The target was a DUF86 domain-containing protein.

Target sequence: MSSSRSEQARIQDILNSITSIQKHVANLDFDDFCGNETIQKAVLYDLIVIGEPAKNISSETQAKANIPWHLMGDMRNIMAHEYFQVNLKITWSTIQNNLPTVIEPLEKLLRNLR

Starting minibinder sequence: PSKEEAEQALKSYIKQSEEYIALSKELKELAKDNKKLVKKIEGLIEQLEAVRDYSKELLASGDYEDEGPIKQAEYGLEWAKFNYGVFVKEYEAQ

Modelled complex:
């Protein structure tokens, strides 16, 4: 079994990155987000950074939480594409509708690994 | 992907998005007394509409040289389908 302390750190990194994203967009609607290239880049960076820790969670640990680990891990490859306007809508939906759904399962997983 | 493979994938994403929109609207009505879950399902419907509309736009363009846009549509659809399953379970557990 791989080091659970190392996986605890990765799960915490994912949660911290989600918090950072939420702070970046806290007072924005979609039109605001589309008009702010600096925030777009900051959010895209945070989304990409989620992918690395997610890829490094063992299958055994992944089985303990019902989240889409493969979608979490693929964020870099999907979000780094050049088609901004569609990417912004999908990005916004990921922030608003997808990432919040994984917070509680990840927090529970983290408690159970301690 | 070949032009034929890209067109078939996009048509599939459109069809699946429409099916999950209908399913999500049904779930929304079932869950109408749970305001927090209703808000989540509304976000899911918006997500599915974005995937459907983008897939239609790509199909109409006929330009499939860059596979990235097709993968982005698929990514959005896969997340939406996962979330639908989660929200069904949340409804059933209340």
């Amino acid at each position: 079994m791989s080091s659970s302390r190392s996986e605890q750190a990765r799960i915490q990194d994912i949660l911290n990155s989600i918090t950072s994203i939420q702070k970046h967009v806290a007072n924005l609607d979609f039109d605001d987000f589309c008009g702010n290239e600096t925030i777009q880049k900051a959010v895209l960076y945070d989304l990409i950074v989620i992918g690395e820790p997610a890829k490094n969670i063992s299958s055994e640990t992944q089985a303990k939480a019902n989240i889409p680990w493969h979608l979490m891990g693929d964020m870099r490859n999907i979000m780094a594409h050049e088609y901004f306007q569609v990417n912004l809508k999908i990005t916004w939906s990921t922030i608003q509708n997808n990432l919040p759904t994984v917070i509680e399962p990840l927090e529970k997983l983290l408690r159970n690994l301690r | 992907p070949s032009k034929e493979e890209a067109e078939q994938a996009l048509k599939s994403y459109i069809k699946q998005s429409e099916e999950y929109i209908a399913l999500s609207k049904e779930l929304k009505e079932l869950a109408k007394d749970n305001k927090k879950l209703v808000k989540k399902i509304e976000g899911l419907i918006e997500q599915l509409e974005a995937v459907r509309d983008y897939s239609k736009e790509l199909l109409a363009s006929g330009d499939y040289e860059d596979e990235g846009p097709i993968k982005q549509a698929e990514y959005g659809l896969e997340w939406a389908k996962f979330n639908y399953g989660v929200f069904v379970k949340e409804y059933e557990a209340q």

Nothing was measured in a lab: every structure and every outcome was a computational prediction.

Swapping in Gln72→Phe, on binder helix 3, was predicted to leave an equally good binder. Glutamine had rested against the target's Ile78, and the ring also reached target Met79, Asn87 and Ile90, while binder Val51 met that same Ile90. The added contact brought no clear benefit, and the starting design remained the reference, the best design so far.

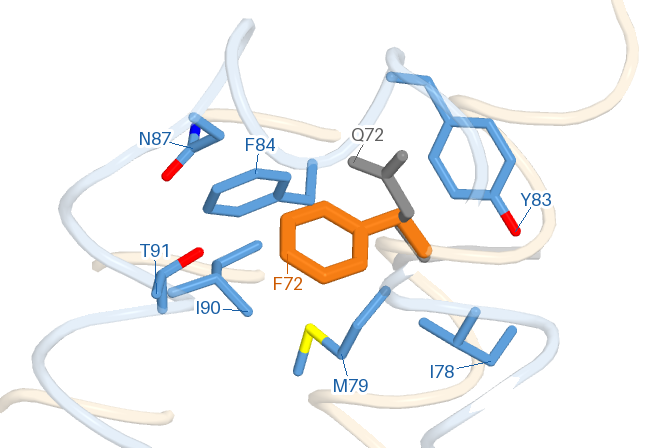
Gln72→Phe near target Ile78, Met79, Asn87 and Ile90, with the old side chain gray, the new one orange and target residues blue. Each close-up shows one of several predicted models, with close polar atoms joined by dashes; some don't hold up in repeat predictions, and the text doesn't count them.

The bottom line on Gln47→Lys, in helix 2, was far poorer predicted binding. Glutamine had lain against target Ser93 and hydrogen-bonded to target Asn98. Lysine found no lasting partner, and the backbone hydrogen bond from binder Gly43 to target Asn97 also vanished. This polar patch seemed to suit a neutral amide better than a long, charged side chain.

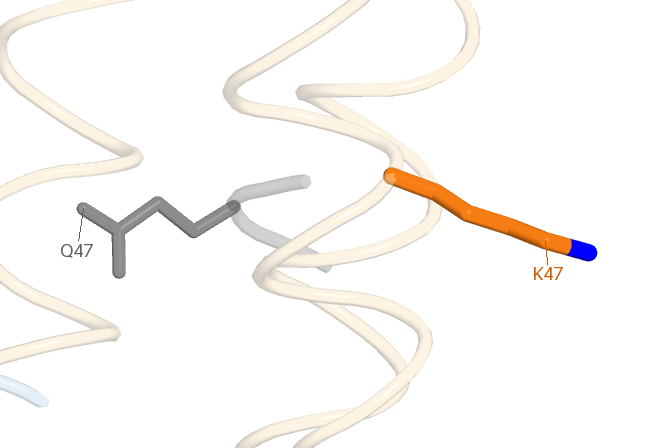
Gln47→Lys, with the old binder overlaid on the new pose and no target residue near enough to draw.

The Asn83→Thr variant, altered in helix 3, was predicted to bind far more strongly. Both side chains hydrogen-bonded to target Asn98, but new contacts appeared elsewhere: binder Gln47 bonded to target Asn97, binder Lys71 met target Ile78, and binder Trp79 met target Thr94. The compact threonine may have let the helices settle more snugly. This variant became the reference.

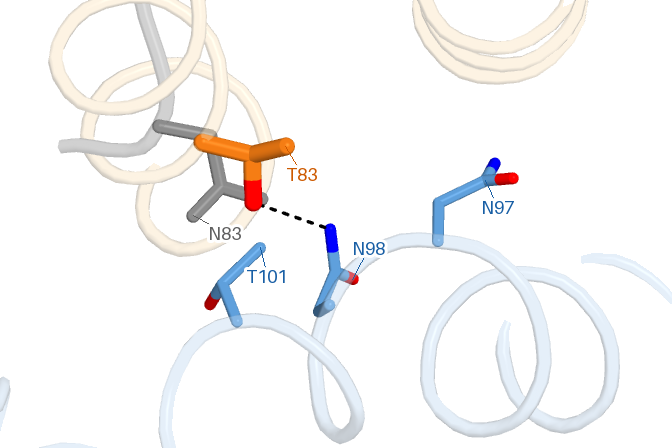
Asn83→Thr beside target Asn97, Asn98 and Thr101.

The Phe82→Leu variant, also in helix 3, was expected to bind less tightly than the reference. The ring had covered the target loop at Asn66, Ile67 and Pro68, whereas leucine touched target Pro68 and Leu71. Binder Glu78 gained a hydrogen bond to target His70, but binder Lys71 and Tyr75 lost touch with target Ile78 and Met79, respectively. A flat ring probably fitted this loop better than a branched chain.

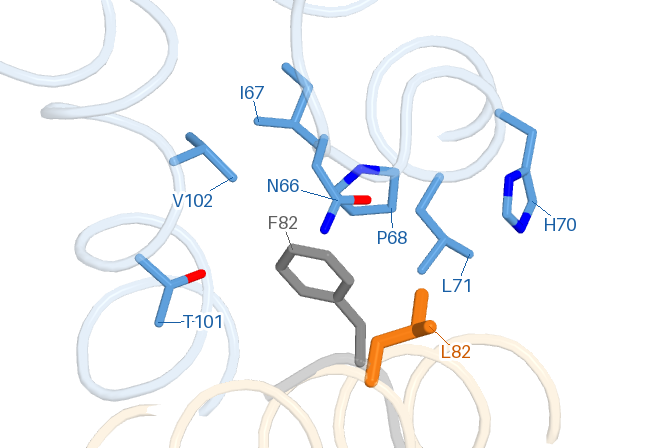
Phe82→Leu near target Asn66, Ile67, Pro68 and Leu71.

Incorporating Ser61→Ala in helix 2 and Tyr75→Asn in helix 3 boosted predicted affinity. Position 61 made no stable target contact in either form. Asn75 kept tyrosine's hydrogen bond to the target's Leu71 backbone and its contact with target Ile78, but covered less surface. Meanwhile, binder Gln72 reached target Asn87 and Ile90 and hydrogen-bonded to target Thr91. Removing the bulky ring may have let Gln72 move in, although neither mutation was tested alone. Both were carried into the new reference.

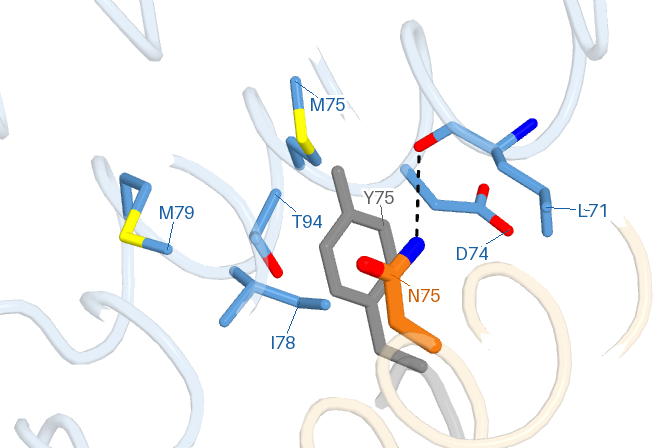
Tyr75→Asn near target Leu71, Met75, Ile78 and Met79.

The variant with Ala50→Asp in helix 2 and Ala80→Trp in helix 3 was modelled as just as able to bind the target. Aspartate lay against target Lys89 as alanine had, without forming a salt bridge, and position 80 still only grazed target Asn98. Binder Phe82 picked up target Val102, but the added charge and bulk brought no net gain, so neither mutation was kept.

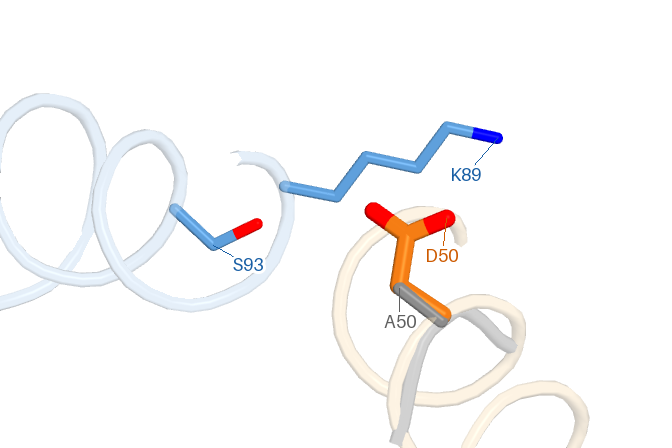
Ala50→Asp beside target Lys89 and Ser93.

Swapping in Leu44→Thr in helix 2 and Asp66→Arg in a binder loop left predicted binding about the same. Position 44 still only skimmed target Asn97. Aspartate had sat near the like-charged target Glu82, which arginine now touched. Binder Phe87 replaced binder Val86 against target Thr101, and binder Gln47 lost its bond to target Asn97. Any relief of charge repulsion was apparently small or offset, and the reference stood.

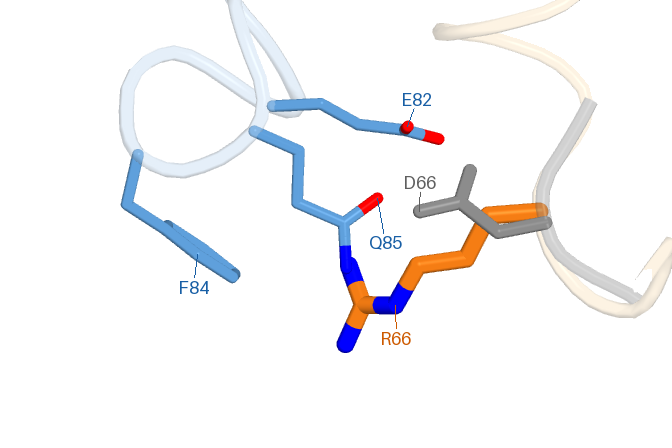
Asp66→Arg near target Glu82, Phe84 and Gln85.

The bottom line on Gln72→Phe, now made in the updated reference, was far poorer predicted binding. Here glutamine had nestled among target Ile78, Asn87 and Ile90, hydrogen-bonding to the target's Asn87 backbone and Thr91. The variant could not be placed reliably on the target, so its contacts were unknown. A once harmless mutation had probably become costly because glutamine now made bonds that a phenyl ring could not replace.

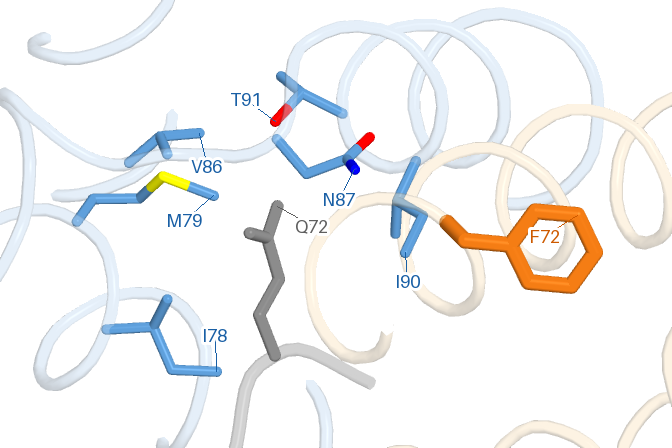
Gln72→Phe, overlaid on the earlier design's pose, near target Ile78, Asn87, Ile90 and Thr91.

The variant with Gln72→Asp and Lys89→Ile, both in helix 3, was predicted to bind far less strongly. Aspartate retained only the contact with target Ile78, and binder Asn75 lost its bond to the target's Leu71 backbone. Binder Lys89 had merely brushed target Asn66, and isoleucine held no contact. Aspartate's shorter reach was the likelier cause, though the mutations were not separated.

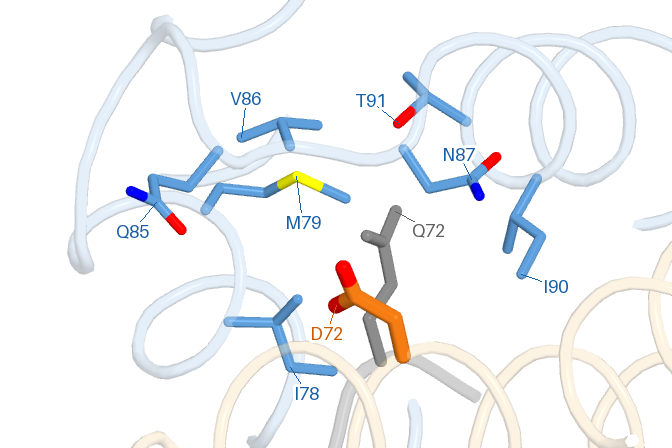
Gln72→Asp near target Ile78, Asn87, Ile90 and Thr91.

The variant with Gln72→Arg and Glu78→Asp, both in helix 3, was expected to bind less tightly than the reference. On the target, arginine kept Ile78, Ile90 and the bond to Thr91, added Met79 and a salt bridge with Glu82, but gave up Asn87. Binder position 78 still touched target Leu71, while binder Trp79 lost target Thr94. The new salt bridge apparently did not cover the pair's costs.

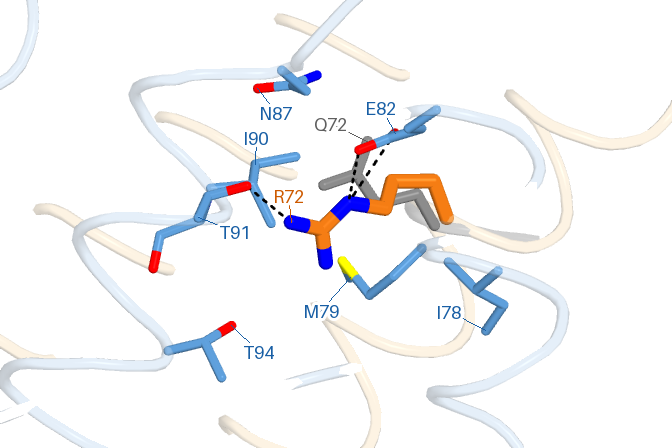
Gln72→Arg near target Ile78, Met79, Glu82, Ile90 and Thr91.

Incorporating Tyr54→Leu in helix 2 and Asp66→Tyr in the loop did not appreciably alter predicted affinity. Leucine met target Asn87 and Ile90 as tyrosine had, suggesting that the ring was dispensable, and Tyr66 leaned on target Gln85. Binder Glu46 gained a salt bridge with target Lys89 and binder Gln72 reached target Val86, but binder Trp79 lost target Thr94. Neither mutation was carried forward.

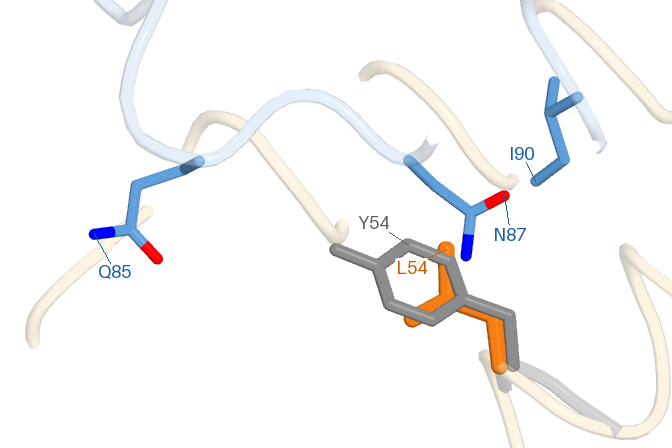
Tyr54→Leu beside target Gln85, Asn87 and Ile90.

The Phe82→His variant was modelled as just as able to bind the target. In this reference phenylalanine had touched target Asn66 and Pro68. Histidine kept only the proline, while binder Gln72 gained target Val86. Alongside the earlier leucine result, this suggested that a flat ring mattered more here than hydrophobicity. The reference kept Phe82.

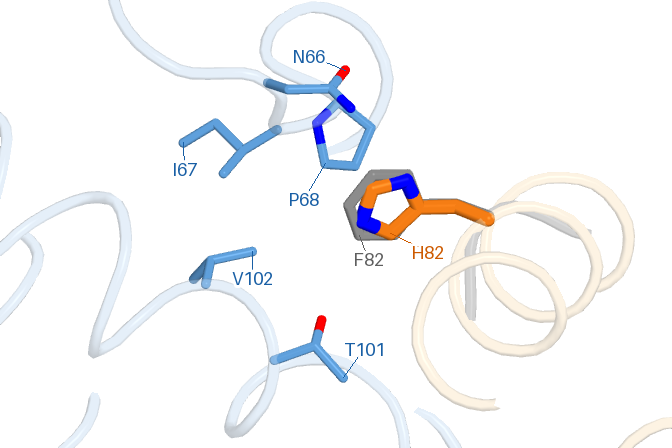
Phe82→His near target Asn66, Ile67 and Pro68.

Swapping in Leu44→Ala and Asp66→Asn was predicted to leave an equally good binder. Position 44 remained at the fringe of target Asn97, while the neutral Asn66 hydrogen-bonded to target Glu82 and Gln85. Binder Glu46 formed a salt bridge with target Lys89 and binder Gln72 met target Val86, but binder Gln47 lost its bond to target Asn97. The new polar contacts may have done little more than replace bonds to water, and the reference was unchanged.

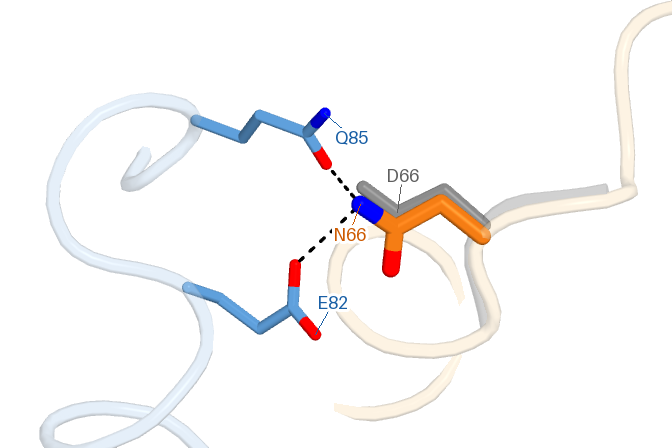
Asp66→Asn beside target Glu82 and Gln85.

The bottom line on Asp66→Glu with Pro69→Thr, the latter in helix 3, was essentially unaffected predicted binding. Glutamate hydrogen-bonded to target Gln85 but still held a negative charge near target Glu82. Threonine settled against the same Gln85, which proline had only grazed. Extra contact with this target loop again seemed to count for little, and neither mutation was kept.

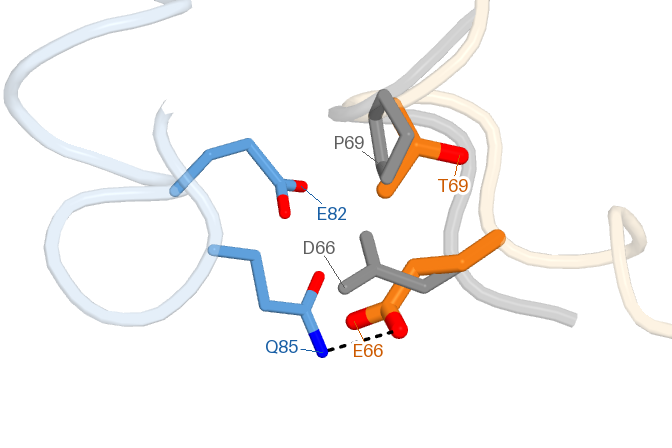
Asp66→Glu and Pro69→Thr beside target Glu82 and Gln85.

The variant with Gln72→Tyr and Phe82→Trp was predicted to bind far less strongly. Tyrosine kept glutamine's partners, hydrogen bonds included, and added target Val86 and a bond to the target's Thr91 backbone. Trp82 spanned target Asn66, Ile67 and Pro68. Binder Trp79, however, lost target Thr94 and Leu99. The larger rings may have disturbed its seating, but the contacts did not fully explain so large a drop or single out either mutation.

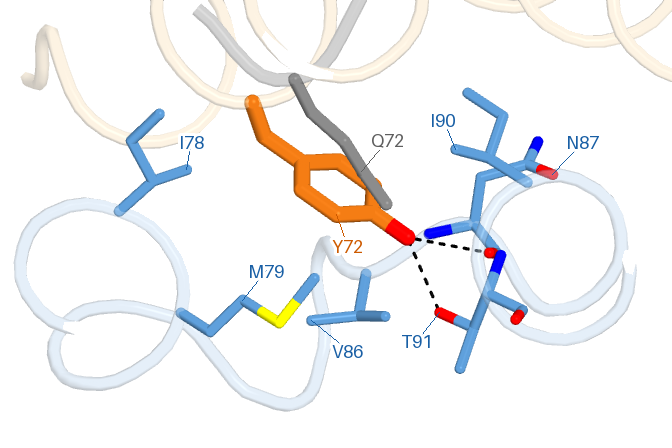
Gln72→Tyr near target Ile78, Val86, Asn87, Ile90 and Thr91.

The variant with Gln47→Val and Phe82→Arg was expected to bind far less tightly than the reference. Binder Gln47 had touched target Ser93 and bonded to target Asn97 and Asn98, while binder Phe82 had lain on target Asn66 and Pro68. No dependable arrangement emerged for the new complex. Valine lacked the amide and arginine the aromatic ring, so either or both could have been responsible.

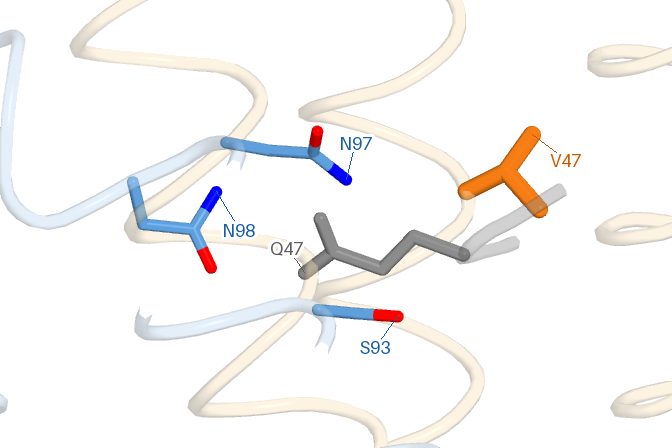
Gln47→Val, overlaid on the earlier design's pose, near target Ser93, Asn97 and Asn98.

The best design overall carried Ser61→Ala, Tyr75→Asn and Asn83→Thr. It was predicted to bind far better than the start, with a confidently modelled interface.

Final sequence: PSKEEAEQALKSYIKQSEEYIALSKELKELAKDNKKLVKKIEGLIEQLEAVRDYSKELLAAGDYEDEGPIKQAENGLEWAKFTYGVFVKEYEAQ

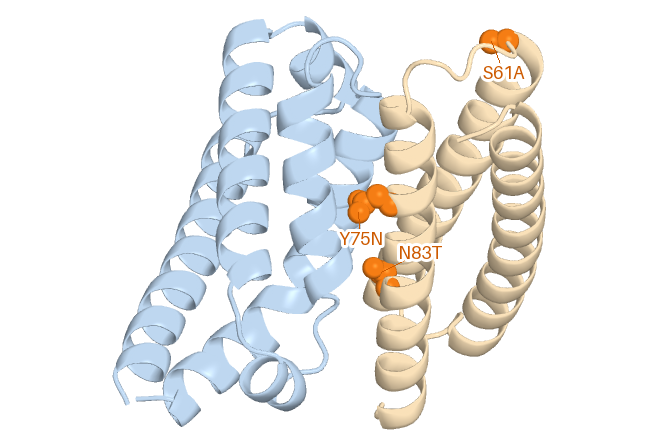
The final complex, with the target pale blue, the binder pale orange and the side chains that differ from the start as orange spheres.

For this target, the predictions favored a hydrophobic anchor flanked by neutral polar side chains. Binder Trp79, never itself mutated, supplied the anchor among target residues including Pro68, Leu71, Met72, Leu99 and Val102. Around it, they favored glutamine at binder position 47 for target Asn97 and Asn98, threonine at 83 for target Asn98, and glutamine at 72 for target Asn87 and Thr91. Asparagine at 75 was favored too, though tested only together with Ala61. Binder position 82 did best with a modest flat ring, phenylalanine or histidine, against target Pro68, while binder positions 44, 50, 54, 66, 69 and 80 tolerated the paired mutations tried without benefit. The predictions argued against lysine at 47, leucine at 82, and replacing Gln72 once its hydrogen bonds had formed, even in variants that offered more contact or a salt bridge.